# Nanobody design against a Mobula hypostoma cystatin

The target is cystatin-B-like isoform X1 from Mobula hypostoma, or possibly one domain of it.

Target sequence: MEGQTGTEQIVGGLSSPKKANGDIQAIVELMSSACSVKPAVEKDMDMKLKEYDAKLYCTQVVAGTMYYIKIHIGPGDECIHVKIFIPLPNLGQDTCFGGTQKHKKLSDPIIGF

Starting nanobody (VHH): QVQLQESGGGLVQAGGSLRLSCAASGSTSRILLMGWYRQAPGKEREFVAGINSDGNTKYADSVKGRFTISRDNDTVYLQMNSLKPEDTAVYYCAAQVLVLRGTNGVANYWGQGTQVTVSS

Structure prediction before any mutation:
């Protein structure tokens, strides 16, 4: 089958970028007792975000899934990259927000941080 | 709610093979990950293998090269080859699901477990 390279696993590396979908938008909007993503991003940026639309994402396979997500936040192509960890079901860790990279353009590549 | 039904466990000689199945039913449209865990007596439940909605897989180091996880719709399979006595455990299916009810969350569901026993 052609096209399997887009799902190749790179040890310690990020997957190829994919278009965000409704599930990825739901991940950047997690608001459970264990995880409140948008508030954590806004606290880290020290500002409220009116526009907050996930565009691209990469994953990294660890003791769970590390998501690196490009989020469009302003007019034109102003973006941020956010890191979100969703641990495997049996882990006791609930931390899901891992940081923000500011001042990204839509065309900027997603790089692990 | 998601329900998980495991099958395929049993007794097998060392070096043999088994194939586990886990069928998910219910509200399955937002499964982020399905996977297999195992728990031997007196030990903590440990991750064995997982497959996410993008088809990406992960394996515990102890099973790499011997076990293969695959997914067909809402059913996940674990092909276990070259089984060793230390693979003896109860194997649990797990599903990680996005829940979109007012606020977004992640819920984890577990199967009842299926016994795998590998004799020497």
């Amino acid at each position: 089958m052609e096209g399997q390279t887009g799902t190749e696993q790179i040890v310690g590396g990020l997957s190829s970028p994919k278009k965000a979908n409704g599930d990825i938008q739901a991940i950047v909007e997690l608001m459970s007792s264990a995880c409140s993503v948008k508030p954590a991003v806004e606290k880290d940026m020290d500002m409220k975000l009116k526009e907050y639309d996930a565009k691209l994402y990469c994953t990294q396979v660890v003791a769970g899934t590390m998501y690196y997500i490009k989020i469009h936040i302003g007019p034109g192509d102003e973006c941020i990259h956010v890191k979100i960890f969703i641990p495997l079901p049996n882990l006791g860790q609930d931390t899901c927000f891992g940081g923000t990279q500011k001042h990204k353009k839509l065309s900027d590549p997603i790089i692990g941080f | 709610q998601v329900q998980l039904q495991e099958s395929g466990g049993g007794l097998v000689q060392a070096g043999g093979s088994l194939r586990l199945s886990c069928a998910a039913s219910g509200s399955t449209s937002r499964i982020l990950l399905m996977g297999w865990y195992r728990q031997a007596p007196g030990k903590e439940r440990e991750f064995v293998a997982g497959i996410n909605s993008d088809g990406n897989t992960k394996y515990a180091d102890s099973v790499k090269g011997r076990f293969t996880i695959s997914r067909d719709n809402d059913t996940v399979y674990l092909q276990m080859n070259s089984l060793k006595p230390e693979d003896t455990a109860v194997y649990y299916c797990a599903a990680q699901v996005l829940v979109l009810r007012g606020t977004n969350g992640v819920a984890n569901y577990w199967g009842q477990g299926t016994q795998v026993t590998v004799s020497s």

The site spans a helical stretch (target Gly22 to Glu29), strand residues including Tyr57, Thr59, Val61 and Thr65, and a loop carrying Leu88 and Pro89. Numbering is sequential along each chain, with no antibody scheme.

All structures and binding effects here come from computation rather than experiment. Each variant makes substitutions in the baseline, the best nanobody so far, and is compared with it.

## 1. Gly102Arg

Gly102 in CDR3 has no lasting contact with the target. Predicted affinity is essentially unchanged, so the baseline stays. Arginine finds no steady partner either.

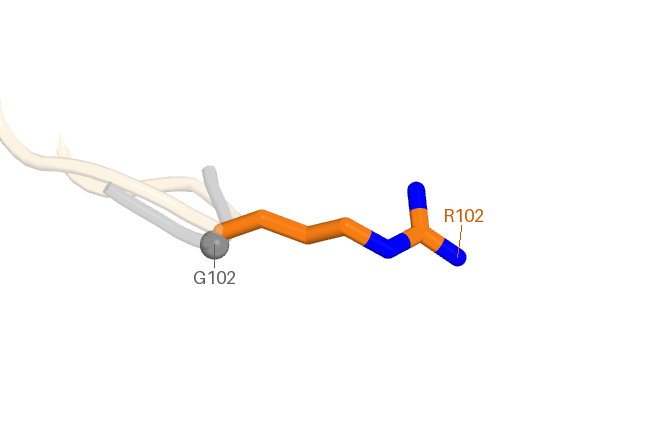
Gly102Arg, with no target residue near enough to draw; close-ups show the old side chain gray, the new one orange and target residues blue. In every panel, a dashed line is a polar contact in that particular model; the text goes by what most predictions agree on, which may be fewer bonds.

## 2. Leu33Ile + Asn104Tyr

Leu33 in CDR1 touches target Leu88. Asn104 in CDR3 lies against target Ala26, Glu29 and Leu30 and hydrogen-bonds to the Ala26 and Met31 backbones. The variant ranks worse and is dropped. Ile33 adds target Val61, but Tyr104 loses the Ala26 bond and Glu29 contact, and binder Leu98 leaves target Ile27. These losses may explain the result, though neither substitution is isolated.

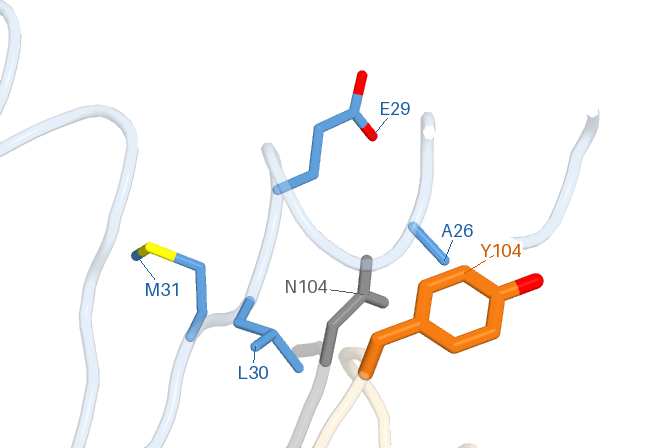
Asn104Tyr with target Ala26, Glu29, Leu30 and Met31.

## 3. Leu33Phe

Leu33 rests against target Leu88. Phenylalanine here is predicted to strengthen binding and enters the baseline. It reaches target Pro89 as well as Leu88, probably because its broad ring covers more of this nonpolar loop.

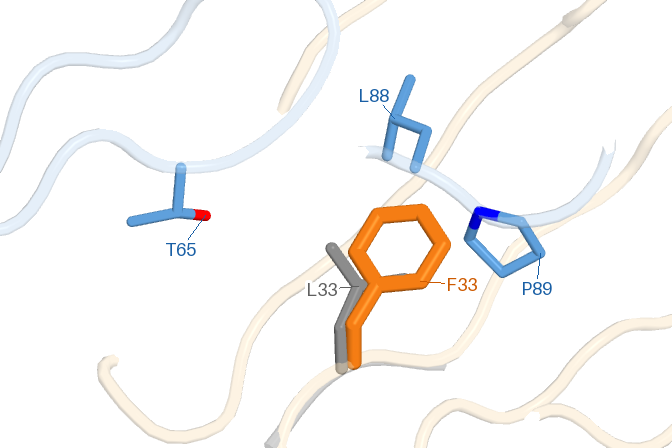
Leu33Phe with target Thr65, Leu88 and Pro89.

## 4. Asn56Ser + Leu98Tyr

Asn56 in CDR2 touches target Glu8, while Leu98 in CDR3 sits against Asp23, Ala26 and Ile27 of the target helix. Predicted affinity is far lower, and neither is kept. Ser56 has no steady contact, Tyr98 trades Asp23 and Ile27 for Leu30, and binder Asn104 loses its Ala26 bond and Glu29 contact. A disturbed fit along the helix is a plausible cause.

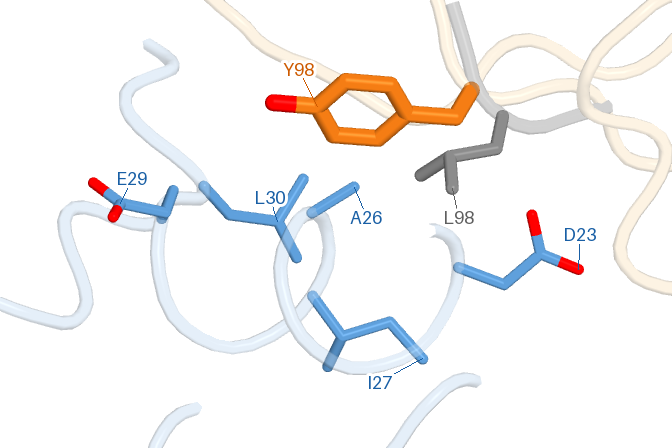
Leu98Tyr with target Asp23, Ala26, Ile27, Glu29 and Leu30.

## 5. Asn104Asp

Asn104 bonds to the target backbone at Ala26 and Met31. The variant ranks worse, leaving the baseline in place. Asp104 only grazes target Ser32, and binder Thr103 and Val106 lose target Met31 and Leu30, respectively. Aspartate lacks the amide that can donate to a backbone carbonyl, and nearby target Glu29 may repel it.

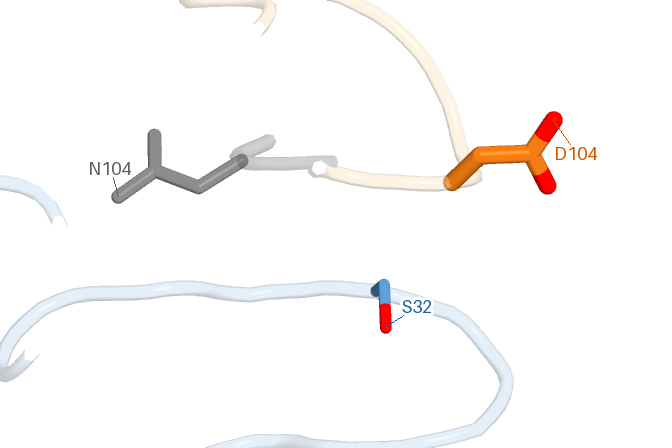
Asn104Asp with target Ser32, the old binder overlaid on the new pose.

## 6. Leu98Tyr

Leu98 meets target Asp23, Ala26 and Ile27. Tyrosine alone is predicted to weaken binding greatly and is rejected. It contacts Ala26 and Leu30, while binder Asn104 loses Ala26 and Thr103 loses target Met31. The ring probably fits poorly and displaces its CDR3 neighbors, which could also account for variant 4.

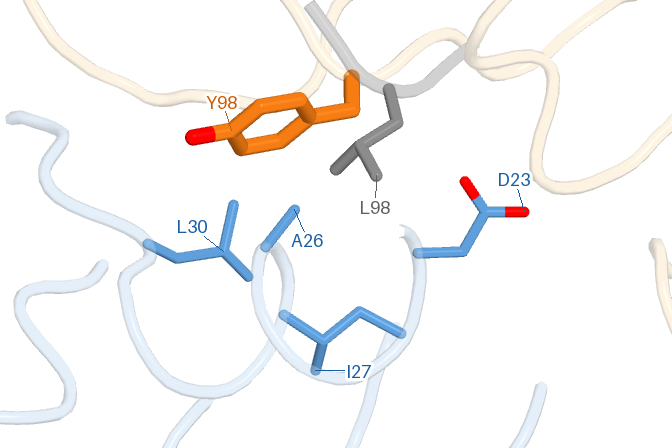
Leu98Tyr with target Asp23, Ala26, Ile27 and Leu30.

## 7. Leu98Asp + Thr103Ile

Leu98 lies on the target helix, and Thr103, also in CDR3, touches target Met31. The pair ranks far worse and is discarded. The complex cannot be modelled reliably, so its contacts are unknown. Placing a negative charge by target Asp23 and Ile27 could be costly, but Thr103Ile may contribute.

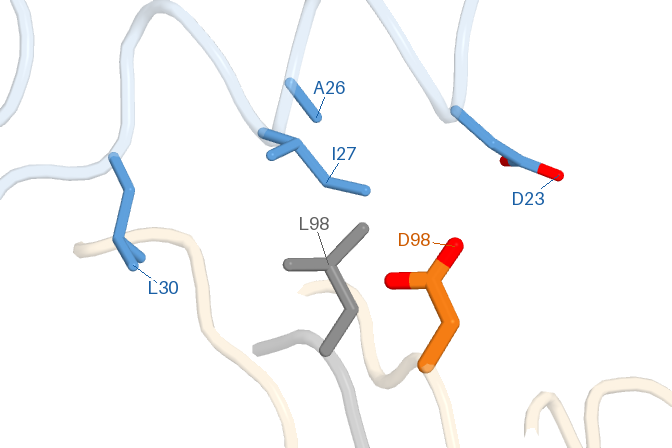
Leu98Asp with target Asp23, Ala26, Ile27 and Leu30.

## 8. Asn108Asp

Asn108 in CDR3 leans on target Pro89. The variant ranks about level with the baseline and is not adopted. Aspartate keeps that contact, probably through its similar shape, and binder Gln96 picks up target Ile86.

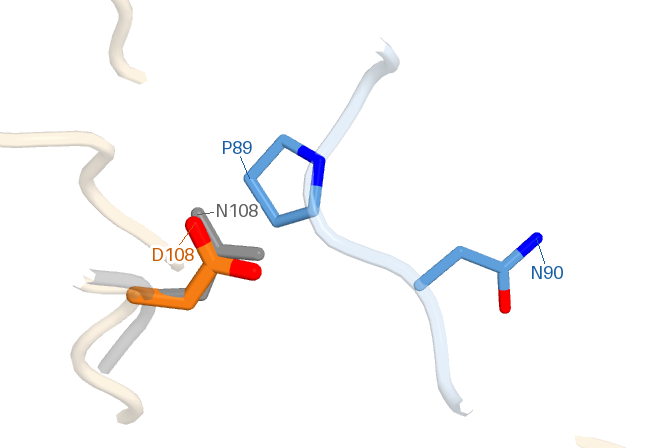
Asn108Asp with target Pro89 and Asn90.

## 9. Lys58Tyr

Lys58 in CDR2 contacts target Val61. Predicted affinity is higher with tyrosine, and this becomes the baseline. Tyr58 lies against target Val61, Gly64 and Leu88 and hydrogen-bonds to Thr65 and the Gly64 backbone; binder Asn56 now meets Val61 too. A ring with a hydroxyl seems well matched to this nonpolar patch with polar edges.

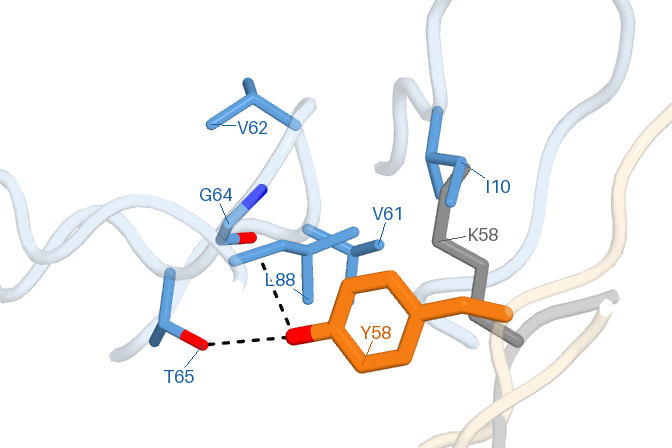
Lys58Tyr with target Ile10, Val61, Val62, Gly64, Thr65 and Leu88.

## 10. Asn56Arg

Asn56 now sits against target Val61. The substitution is predicted to weaken binding and is set aside. Arg56 keeps Val61 and adds hydrogen bonds to target Thr59, including its backbone, so the contacts do not explain the decline.

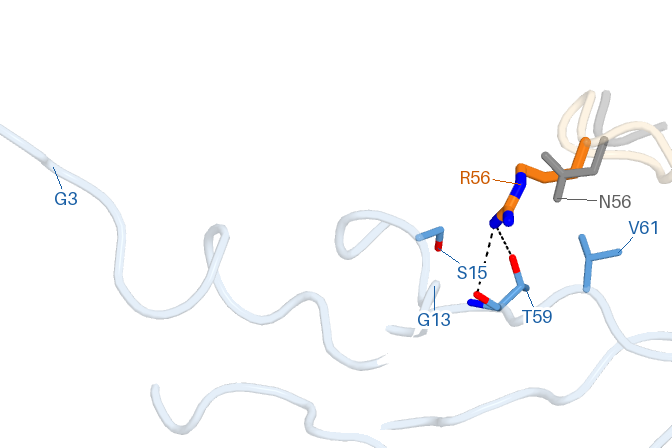
Asn56Arg with target Gly3, Gly13, Ser15, Thr59 and Val61.

## 11. Gln96Phe

Gln96 in CDR3 hydrogen-bonds to the backbone of target Pro87. This variant ranks far worse, and glutamine stays. No trustworthy binding arrangement emerges. A phenylalanine side chain cannot make that bond and may crowd the target loop.

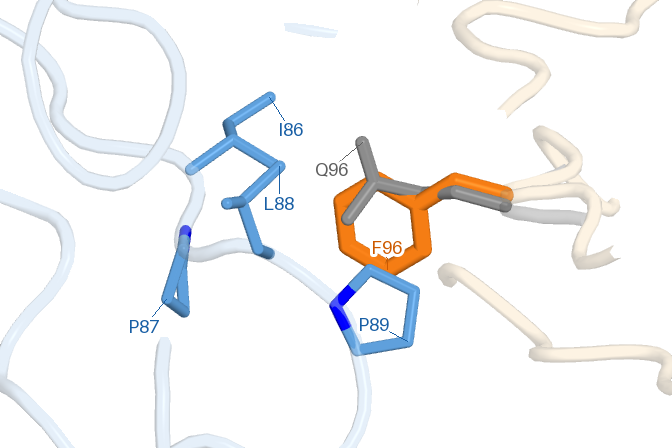
Gln96Phe with target Ile86, Pro87, Leu88 and Pro89.

## 12. Tyr58Ala

Tyr58 covers target Val61, Gly64 and Leu88 and bonds to Gly64 and Thr65. With alanine, predicted affinity is far lower, so tyrosine is retained. Only the Val61 contact survives at this position. Binder Leu32 gains target Ile27 and Asn56 bonds to target Thr59, apparently too little to replace the ring and hydroxyl.

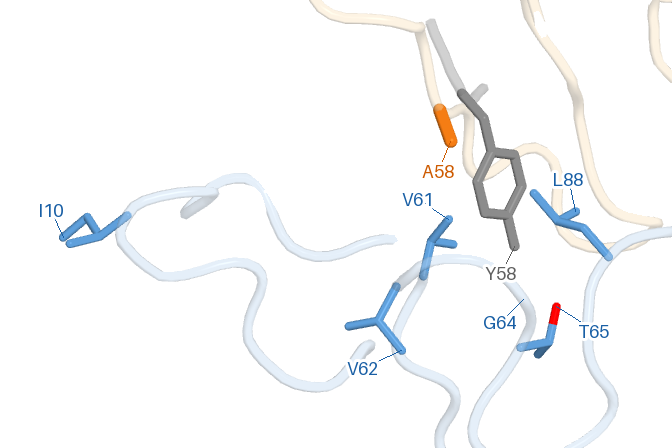
Tyr58Ala with target Ile10, Val61, Val62, Gly64, Thr65 and Leu88.

## 13. Tyr59Leu + Leu98Met

Tyr59 in CDR2 brushes target Thr5, and Leu98 touches target Asp23 and Ile27. Together the substitutions are predicted to weaken binding sharply and are dropped. Leu59 has no lasting contact, while Met98 meets target Ala26, Ile27 and Leu30 but not Asp23. That shift resembles the one with Tyr98, although either substitution could be responsible.

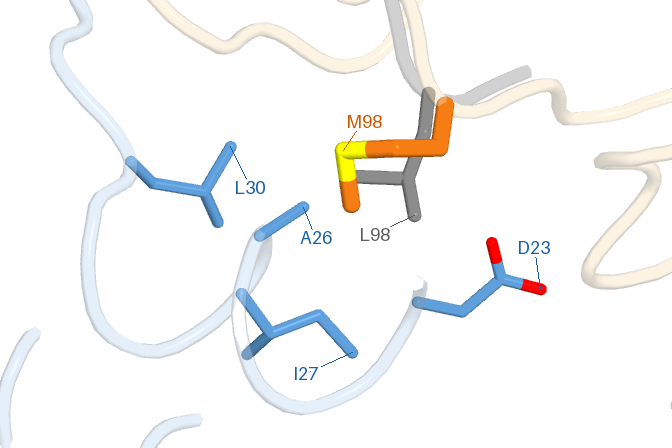
Leu98Met with target Asp23, Ala26, Ile27 and Leu30.

## 14. Asn104Leu + Asn108His

Asn104 bonds to the backbone of target Ala26 and Met31, and Asn108 touches target Pro89. The variant ranks far worse and is not kept. His108 retains Pro89, but Leu104 loses the Ala26 bond and target Glu29 and Leu30, while binder Val106 leaves target Ile86. New hydrogen bonds from binder Arg30, Asn56 and Thr103 do not compensate. The missing amide at 104 is a likely factor, though not isolated here.

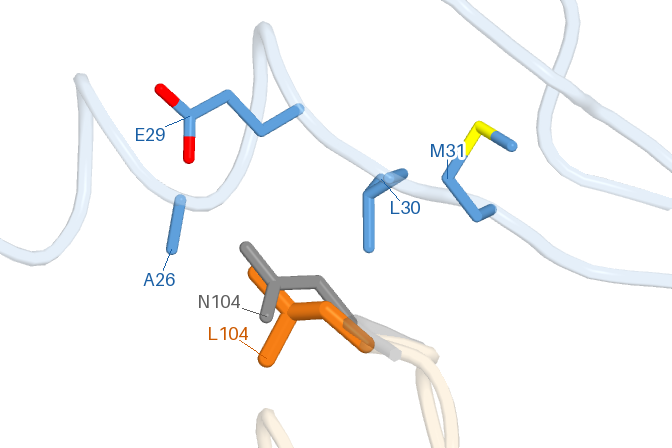
Asn104Leu with target Ala26, Glu29, Leu30 and Met31.

## 15. Arg30His

Arg30 in CDR1 forms a salt bridge with target Asp23. Predicted affinity holds about steady, and the baseline keeps arginine. His30 hydrogen-bonds to Asp23, suggesting that a polar partner suffices.

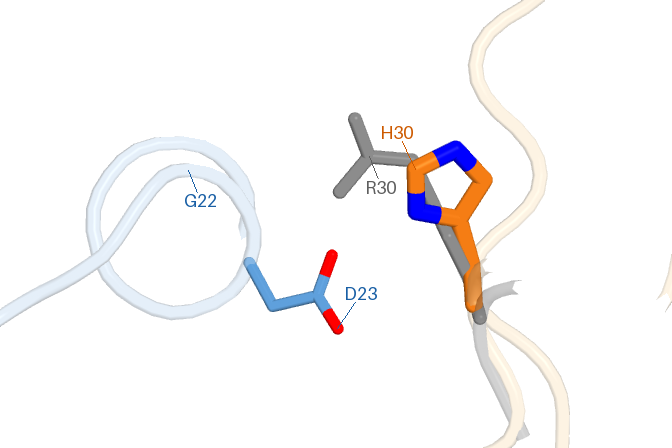
Arg30His with target Gly22 and Asp23.

## 16. Asn56Asp + Thr57Leu

In CDR2, Asn56 touches target Val61 and Thr57 touches target Gln4. The pair ranks better and joins the baseline. Asp56 keeps Val61 and hydrogen-bonds to target Thr59, Leu57 skims Val61, and binder Asn52 gains a bond to target Thr65. CDR2 may sit better on the strands, but neither substitution can be credited alone. Arg56 also bonded to Thr59, so that bond is an incomplete explanation.

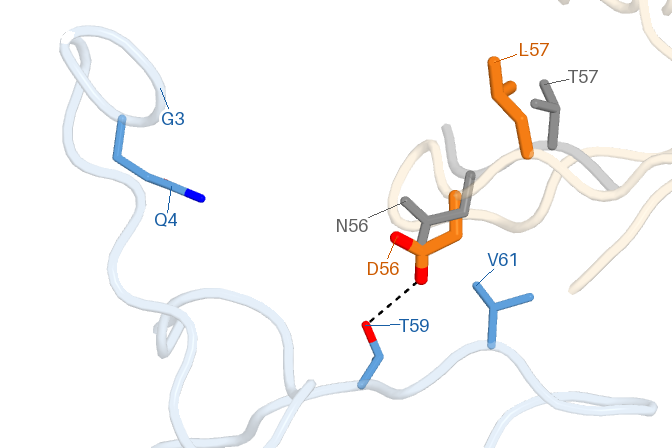
Asn56Asp + Thr57Leu with target Gly3, Gln4, Thr59 and Val61.

## 17. Asp54Ile

Asp54 in CDR2 forms a salt bridge with target Lys18 and both touches and hydrogen-bonds to target Tyr57. Isoleucine gives lower predicted affinity, so aspartate remains. Ile54 rests against target Tyr57 and Thr59, and binder Leu98 regains target Ala26. These contacts probably cannot make up for the lost charge pair and hydrogen bond.

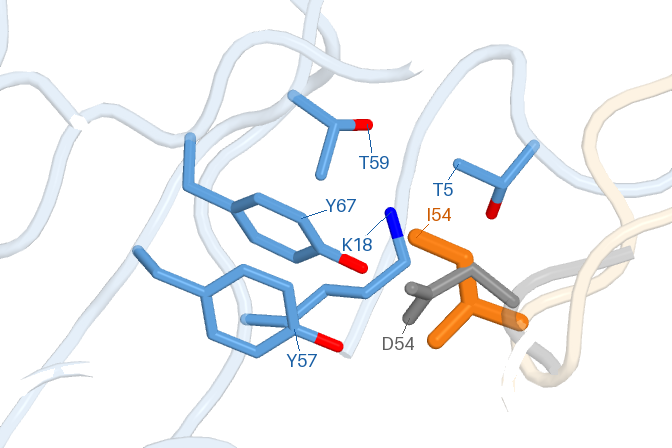
Asp54Ile with target Thr5, Lys18, Tyr57, Thr59 and Tyr67.

## What the predictions favor

The best design is variant 16, carrying Leu33Phe + Asn56Asp + Thr57Leu + Lys58Tyr. It ranks far better than the start, and its interface is modelled with confidence.

Final sequence: QVQLQESGGGLVQAGGSLRLSCAASGSTSRILFMGWYRQAPGKEREFVAGINSDGDLYYADSVKGRFTISRDNDTVYLQMNSLKPEDTAVYYCAAQVLVLRGTNGVANYWGQGTQVTVSS

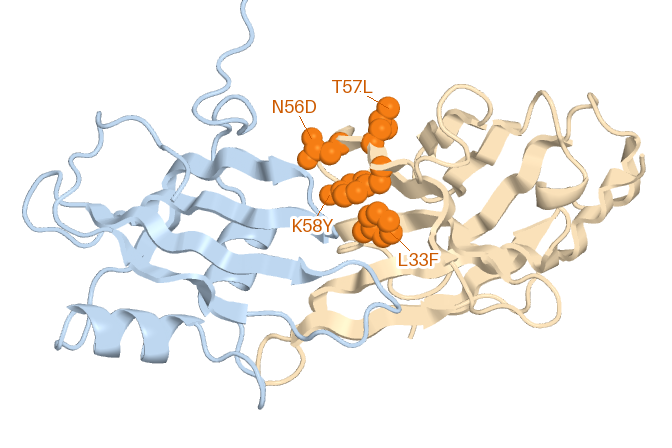
The final complex, with the target pale blue, the binder pale orange and the substituted side chains as orange spheres.

Around target Val61, Leu88 and Pro89, the predictions favor aromatic side chains: binder Phe33 on the loop, and Tyr58, which also bonds to target Gly64 and Thr65. Framework Tyr37, Phe47 and Trp110 contact the same loop but are untested. Along the target strands, the predictions favor binder Asp54 opposite Lys18 and Tyr57, and Asp56 paired with Leu57 near Thr59 and Val61.

In CDR3, the preferred residues are Leu98 against the target helix and the amides of Gln96 and Asn104, which bond to the target backbone. Binder positions 30, 102 and 108 tolerate histidine, arginine and aspartate, respectively, without predicted gain. The predictions argue against tyrosine at 98, replacing either amide, shrinking Tyr58, arginine at 56, or trading the charge of Asp54 for a nonpolar side chain.